Side-chain swaps in a minibinder against Kdo 8-phosphate phosphatase

A tryptophan was the most distinctive residue of the site, a broad aromatic ring on a mostly helical surface that also held prolines, a leucine and acidic side chains. The target was bacterial 3-deoxy-D-manno-octulosonate (Kdo) 8-phosphate phosphatase, and the binder was a helical miniprotein of 84 residues. All structures and binding effects here were computed, not measured, and the predictions may be mistaken.

Target sequence: MQPDLKNIQLFIFDVDGVLTDGSINISDDGSETKRFSVRDGFAFRLWLNAGLKIAIITGRSGDALKHRMKALGIDDNLIIQGSRDKSDALDEIIKGTGITENNIAYMGDDWPDLPALTRVGFPTCPSDAEPEVISACALVTTQPGGHGAAREAIAHVLGAKGIYTPLQD

Starting binder sequence: SHSEYYAEYNLSPAQKEFLDKIYDALKKEGAAGALKVVVEFANRGVLTLKQHKEVLSVIAKAYVDGNLDAPAVLRKIAKKLAEN

A model of the two together, with the target as the first chain:
Amino acid sequence: MQPDLKNIQLFIFDVDGVLTDGSINISDDGSETKRFSVRDGFAFRLWLNAGLKIAIITGRSGDALKHRMKALGIDDNLIIQGSRDKSDALDEIIKGTGITENNIAYMGDDWPDLPALTRVGFPTCPSDAEPEVISACALVTTQPGGHGAAREAIAHVLGAKGIYTPLQD
Amino acid sequence: SHSEYYAEYNLSPAQKEFLDKIYDALKKEGAAGALKVVVEFANRGVLTLKQHKEVLSVIAKAYVDGNLDAPAVLRKIAKKLAEN
Repeated sequence: MQPDLKNIQLFIFDVDGVLTDGSINISDDGSETKRFSVRDGFAFRLWLNAGLKIAIITGRSGDALKHRMKALGIDDNLIIQGSRDKSDALDEIIKGTGITENNIAYMGDDWPDLPALTRVGFPTCPSDAEPEVISACALVTTQPGGHGAAREAIAHVLGAKGIYTPLQD
Repeated sequence: SHSEYYAEYNLSPAQKEFLDKIYDALKKEGAAGALKVVVEFANRGVLTLKQHKEVLSVIAKAYVDGNLDAPAVLRKIAKKLAEN
């Protein structure tokens, strides 16, 4: 049964391959950088301005993500890094927010996302997600990860709510 | 046939074929092979939507835990098929 998208209150995102293109830039000194799409950042602000929540579940750890999310106004308590079992991280977010699975959207791109993706009311993925992930999703975006996939999925849900305004300051 | 892992359940011939292929794929190709078999049999209509999602989750969890023991994974999948 398709979820009622009007009731989605929380959108959860993986990072690598979703908010990024899955590339890792590693310097000779071992430092890592991440490249994020400003288009996704704009969509995050629209979602938050609508009174809706965003959470992050990622298997990796690092300060770049924290800097990016802080700049976008994402609650630190909704950023879970170093997660091996994303289903456990989802449980923590459900407990902390009181938002039930049916009212949660999730975007993931790879096998580690499947334990969470298979539980949420609106599972989504970028166009370049793994085939098995695609098979579990209600929405496969036309954009790839790191190049507007998250914005496309957010716009889809906001459009269903009747509140999508892409040029909002 | 790998029926010792699912003989206790009343499964259709198509479900037994699915389980035998899952076992062989796990042994030969690990999670990558097993997940491809899940998608193949879902596309053939052998799995309900609920079964499809639950089986994907079983294999993905075994993969992230680093424990793709084919007998253990097969027993879990067979149980999920029998519950639905």

The binder began with two helices facing the target. From helix 2, Ala31, Ala32 and Leu35 lay against target Trp111, while Leu35 and Val39 touched target Glu132. From helix 3, His52 hydrogen-bonded to target Ser135 and Lys53 rested on Thr118. Binder Leu56, Ala60 and Lys61 covered the target's Leu114 and Pro115, Tyr63 met Trp111, and Val64 met Pro112. Each mutant was made from, and compared with, the best design so far, here called the working design.

The first mutant, Ala31→Pro/Ser57→Gly/Val64→Ala, gave a large predicted loss of affinity. No reliable binding arrangement emerged, so only the old contacts offered clues. Binder Ala31 had touched target Trp111, Ser57 had grazed Pro115 and Thr118, and Val64 had covered Pro112. Proline and glycine can both unsettle a helix, and alanine covers less than valine, but the three effects could not be separated.

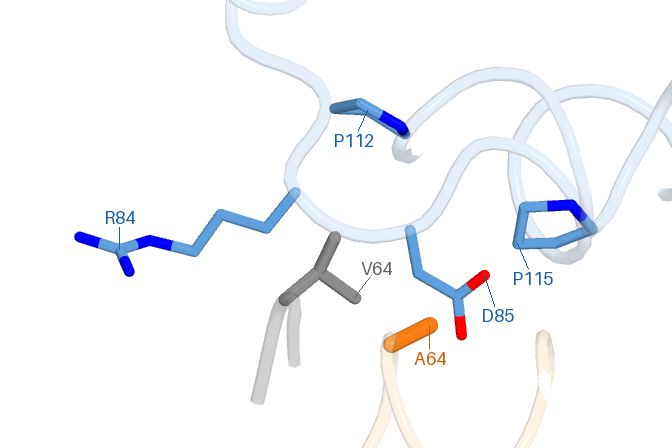
Binder Val64→Ala near target Arg84, Asp85, Pro112 and Pro115, with the old side chain gray, the new one orange and target residues blue. Each close-up shows one of several predicted models, with close polar atoms joined by dashes; the description keeps to bonds found in a majority of the models.

Lys53→Ala was expected to reduce affinity. The alanine still touched target Thr118, and binder Lys61 even gained a salt bridge to target Asp85. The contacts thus did not explain the loss, though the reach or positive charge of lysine may have been useful.

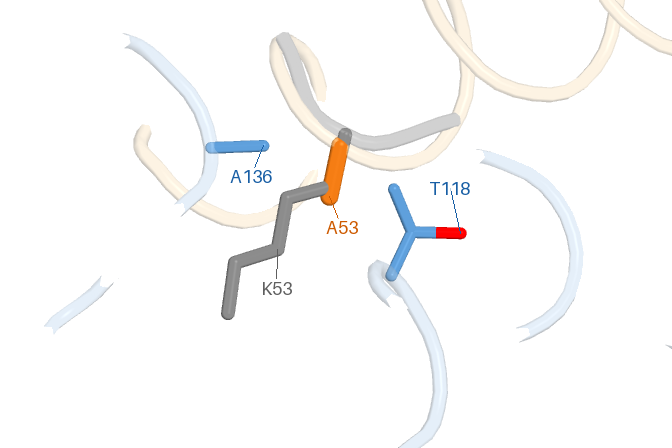
Binder Lys53→Ala beside target Thr118 and Ala136.

With Val39→Lys, predicted affinity fell sharply, and the binder could no longer be placed with any certainty. Valine had leaned against target Glu132, so lysine might have seemed a natural partner for that acid. The result suggested that this position needed nonpolar contact more than an opposite charge.

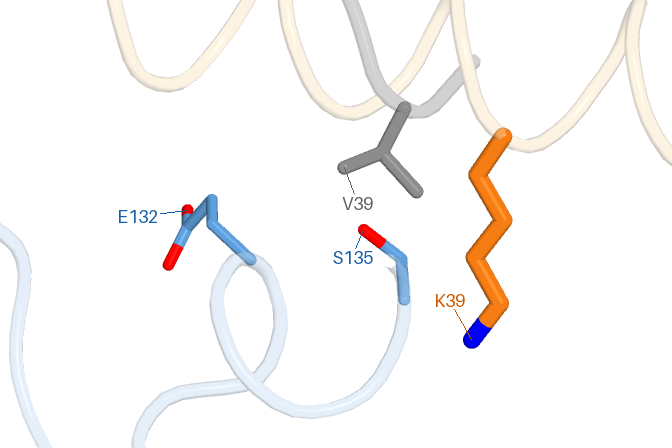
Binder Val39→Lys with target Glu132 and Ser135.

Leu35→Ser also brought a large predicted loss, with no dependable model of the complex. Leucine had spanned target Trp111 and Glu132. A short, polar serine probably could not fill that space or shield the tryptophan ring from water.

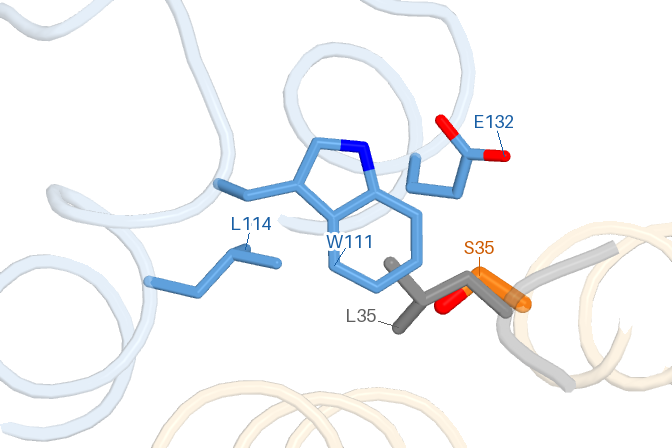
Binder Leu35→Ser among target Trp111, Leu114 and Glu132.

Lys53→Asn was a predicted loss. Contact with target Thr118 persisted and binder Lys61 again paired with target Asp85, but binder Asp65 now sat close to that same acid, a potentially repulsive pairing. Both shorter, neutral replacements for Lys53 had fallen behind, hinting that length or charge mattered. The starting sequence remained the working design.

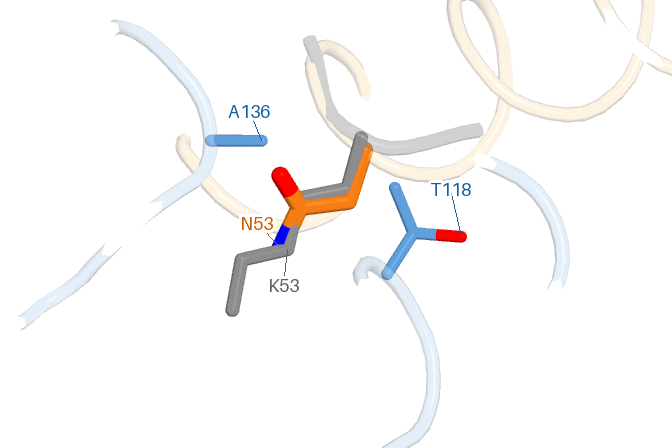
Binder Lys53→Asn next to target Thr118 and Ala136.

Ala32→Gly/Leu56→Gln/Val64→Ala was expected to reduce affinity greatly, and its placement on the target was unresolved. The original side chains had touched target Trp111, Leu114 and Pro112, respectively. Each swap removed nonpolar surface or made it polar, which plausibly weakened the hydrophobic middle of the interface, although none could be blamed individually.

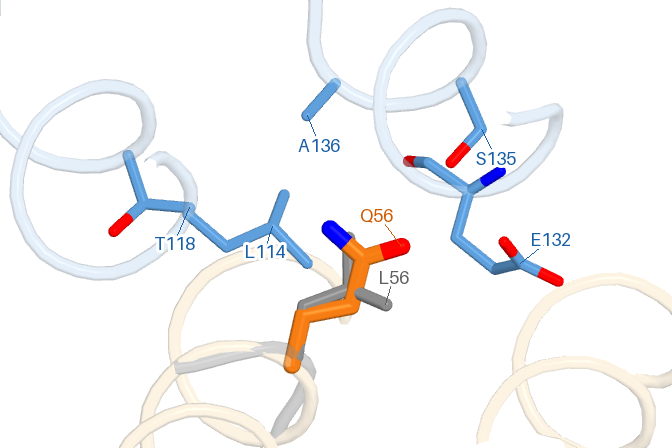
Binder Leu56→Gln, overlaid on the earlier design's pose, with target Leu114, Thr118, Glu132, Ser135 and Ala136.

Ala32→Val alone produced a large predicted loss and no trustworthy pose. Alanine had sat directly against target Trp111. Valine adds two methyl groups close to the backbone and is less comfortable in a helix, so it may have crowded the ring or disturbed helix 2.

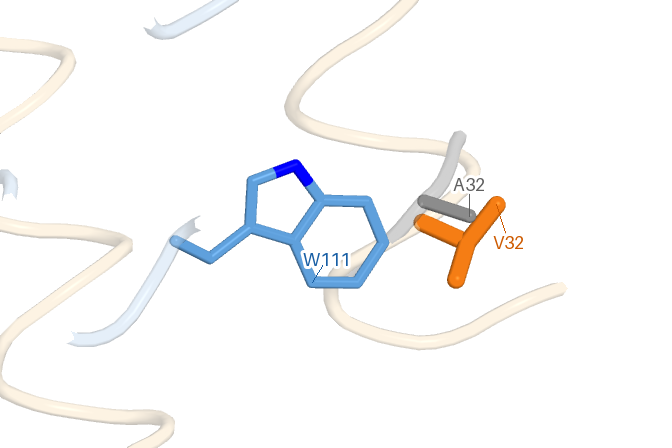
Binder Ala32→Val facing target Trp111.

For Val39→Phe/Leu56→Phe/Tyr63→Gln, the predicted loss was again large, and the complex did not settle into a credible arrangement. Bulky rings replaced the binder's contacts with target Glu132 and Leu114, while an aromatic neighbor of Trp111 became polar. Overcrowding, lost cover for the tryptophan, or both could have been responsible.

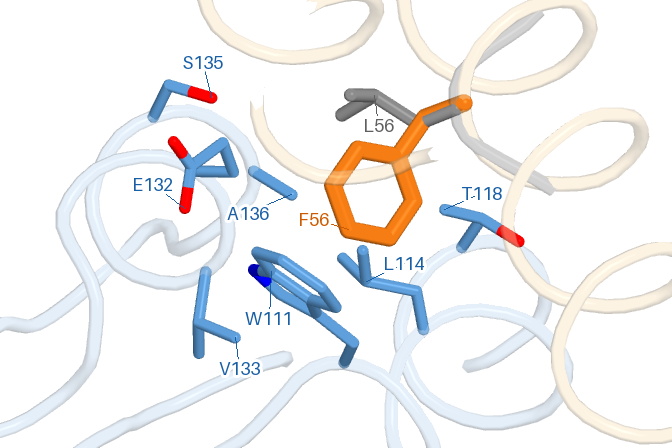
Binder Leu56→Phe, superimposed on the earlier design's pose, among target Trp111, Leu114, Thr118, Glu132, Val133, Ser135 and Ala136.

Leu35→Phe/Lys53→Arg/Ala72→Thr was expected to enhance affinity. Phe35 kept the leucine's contacts with target Trp111 and Glu132 and also reached Leu114. Arg53 stayed on target Thr118 and added a hydrogen bond to the backbone of Ala136, a role suited to its long side chain and guanidinium tip. Position 72, in helix 4, had no lasting contact with the target before or after, and binder Asp65 lay near target Asp85 despite their like charges. The new contacts at 35 and 53 were plausible sources of the gain, but neither was isolated. All three swaps entered the working design.

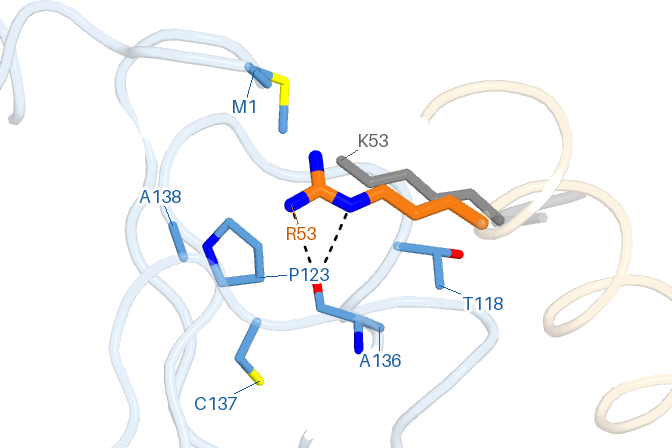
Binder Lys53→Arg with target Met1, Thr118, Pro123, Ala136, Cys137 and Ala138.

Val46→Ile/His52→Phe/Pro71→Ala led to a steep drop in predicted affinity and left the binding position uncertain. Of the original residues, only His52 had been in steady contact, and phenylalanine could not reproduce its hydrogen bond to target Ser135. That was a reasonable suspect, though the swaps at loop residue 46 and helix 4 residue 71 could have affected the binder's own fold.

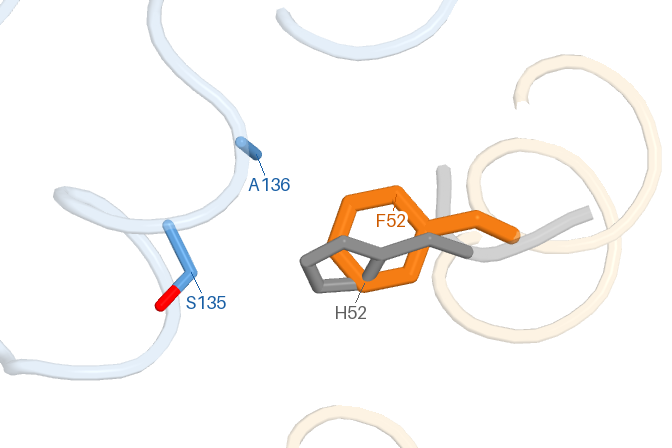
Binder His52→Phe beside target Ser135 and Ala136.

A large predicted loss followed Leu49→Asp/His52→Leu/Asn84→Gln as well. Leu52 still touched target Ser135 but could not hydrogen-bond to it, and binder Arg53 lost its bond to the Ala136 backbone. Binder positions 49 and 84 stayed clear of lasting target contact. This pointed toward a need for a polar group at 52, although the accompanying swaps may have contributed.

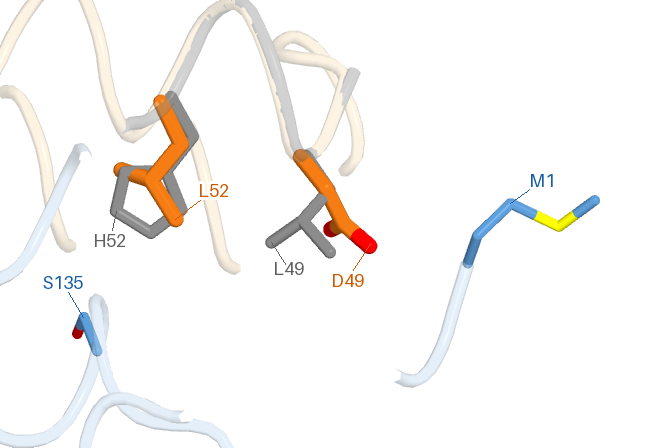
Binder His52→Leu and Leu49→Asp with target Met1 and Ser135.

Ala31→Gly/Phe35→His/Gly66→Thr was expected to reduce affinity severely, and no convincing complex was obtained. Glycine removed a methyl group that had touched target Trp111, and histidine put a more polar ring where phenylalanine had met Trp111, Leu114 and Glu132. Gly66 had made no steady contact, but loop glycines often adopt shapes that threonine cannot. Any of the three might have been costly.

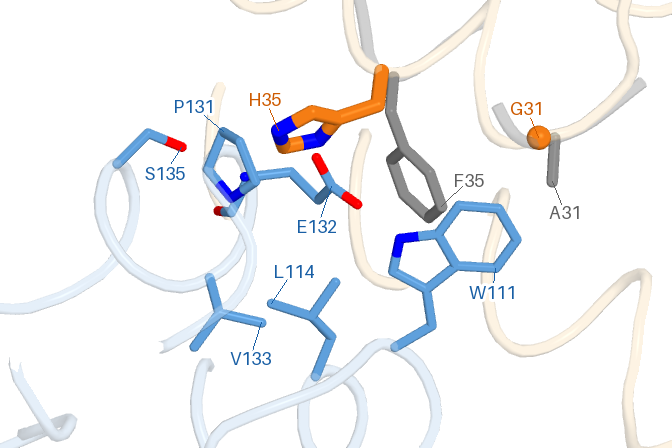
Binder Phe35→His and Ala31→Gly, laid over the earlier design's pose, with target Trp111, Leu114, Pro131, Glu132, Val133 and Ser135.

His52→Asn was a predicted gain. Histidine had hydrogen-bonded to target Ser135, and asparagine kept that bond while also engaging the serine's backbone. Elsewhere, binder Arg53 came against target Pro123, Leu56 against Glu132, and Val64 against Asp85. The compact amide, able both to donate and to accept hydrogen bonds, may have let helix 3 seat more closely. Because it was the only swap, the gain could be assigned to Asn52, which joined the working design.

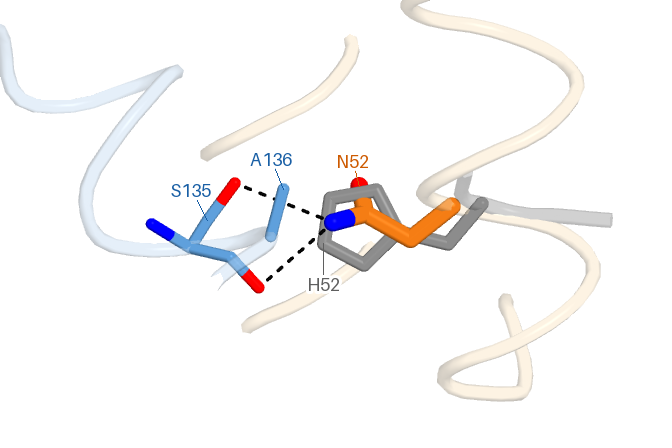
Binder His52→Asn near target Ser135 and Ala136.

Ser57→Gly left predicted affinity essentially unchanged. Serine had only brushed target Pro115 and Thr118, and glycine still brushed Thr118, while binder Leu56 lost its contact with target Leu114. The serine side chain apparently contributed little, and the working design stayed as it was.

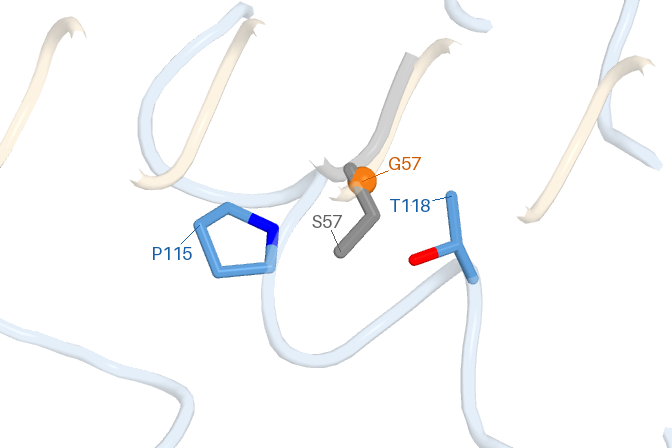
Binder Ser57→Gly alongside target Pro115 and Thr118.

Val39→Leu/Ser57→Gly/Asp65→His was expected to enhance affinity. Leu39 kept the contact with target Glu132 and extended to Pro131, adding reach while staying nonpolar. His65 replaced an acid that had faced target Asp85 with a ring that rested against it and hydrogen-bonded to it. Binder Lys61 gained a hydrogen bond to target Ser87, and Gly57 only skimmed Leu114 and Thr118. Since the glycine had been neutral alone, the swaps at 39 and 65 were the likelier contributors, in unknown proportion. All three were carried into the working design.

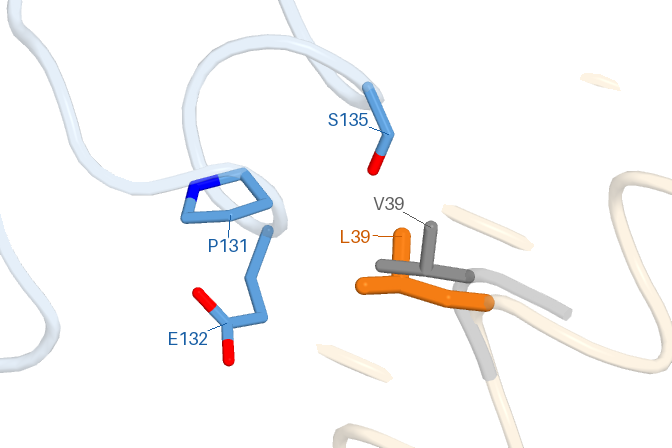
Binder Val39→Leu with target Pro131, Glu132 and Ser135.

Arg53→Tyr caused a large predicted loss, leaving no well-defined bound position. Arginine had lain along target Thr118, Pro123 and Ala136 and hydrogen-bonded to the Ala136 backbone. Tyrosine is large but rigid and uncharged. Together with the alanine and asparagine mutants, it suggested that this spot suited a long, flexible, basic side chain.

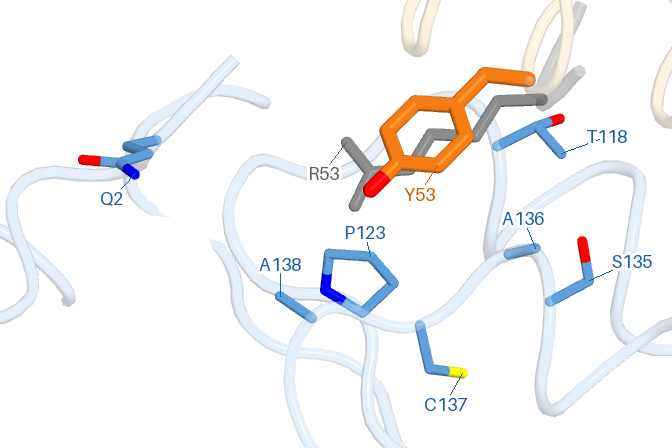
Binder Arg53→Tyr among target Gln2, Thr118, Pro123, Ser135, Ala136, Cys137 and Ala138.

Glu4→Lys/Gln51→Asp/Glu54→Gln was expected to reduce affinity substantially. None of these positions had been in steady contact, yet the binder shifted on the target. Gln54 hydrogen-bonded to the backbone of target Thr118, binder Tyr9 bonded to the backbone of Pro115, and binder Glu8 touched Arg119 while approaching the like-charged Asp91. Meanwhile binder Ala32 and Phe35 came off target Trp111, and Phe35 also left Leu114. The new polar contacts apparently did not make up for the lost hydrophobic ones. The contacts did not reveal which swap prompted the shift, and none was kept.

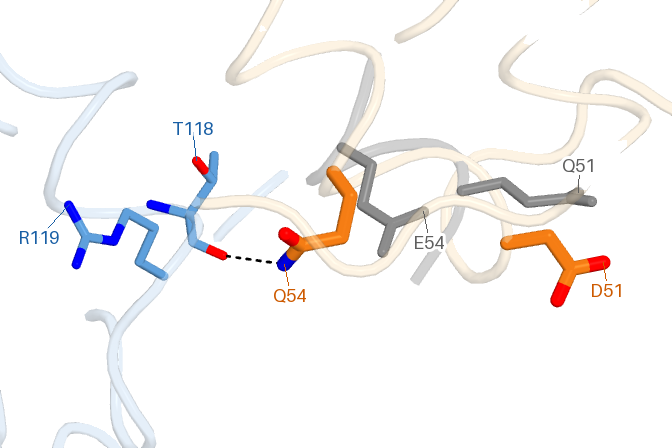
Binder Glu54→Gln and Gln51→Asp with target Thr118 and Arg119.

The best design overall therefore carried Leu35→Phe/Val39→Leu/His52→Asn/Lys53→Arg/Ser57→Gly/Asp65→His/Ala72→Thr. It represented a large predicted gain over the start, and its interface was modelled with confidence.

Final binder sequence: SHSEYYAEYNLSPAQKEFLDKIYDALKKEGAAGAFKVVLEFANRGVLTLKQNREVLGVIAKAYVHGNLDAPTVLRKIAKKLAEN

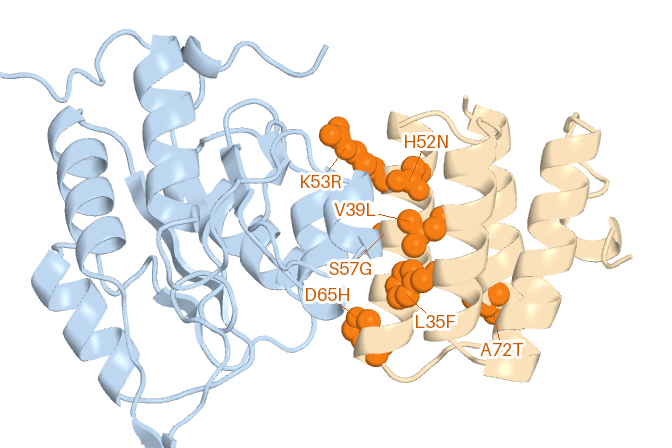
The whole final complex, with the target pale blue, the binder pale orange and side chains that differ from the start shown as orange spheres.

The predictions favored a close nonpolar fit around target Trp111 and Leu114. In the best design, small alanines at binder positions 31 and 32 flanked the tryptophan together with Phe35 and Tyr63, while Leu56 and Ala60 covered Leu114. Position 35 did best with a large hydrophobic side chain, and position 39 with a medium aliphatic one against target Pro131 and Glu132. Toward one edge, the predictions favored a compact amide at 52 for target Ser135 and a long basic side chain at 53, with arginine reaching the Ala136 backbone. At the other edge, binder Lys61, Val64 and His65 surrounded target Asp85, with Lys61 forming a salt bridge, though their separate contributions were not established.

The clearest things to avoid, as predicted from single swaps, were branching at 32, a small polar residue at 35, lysine at 39, and short or aromatic side chains at 53. Combined swaps argued more tentatively against a nonpolar residue at 52, an acid facing target Asp85, and any change that drew helix 2 away from Trp111.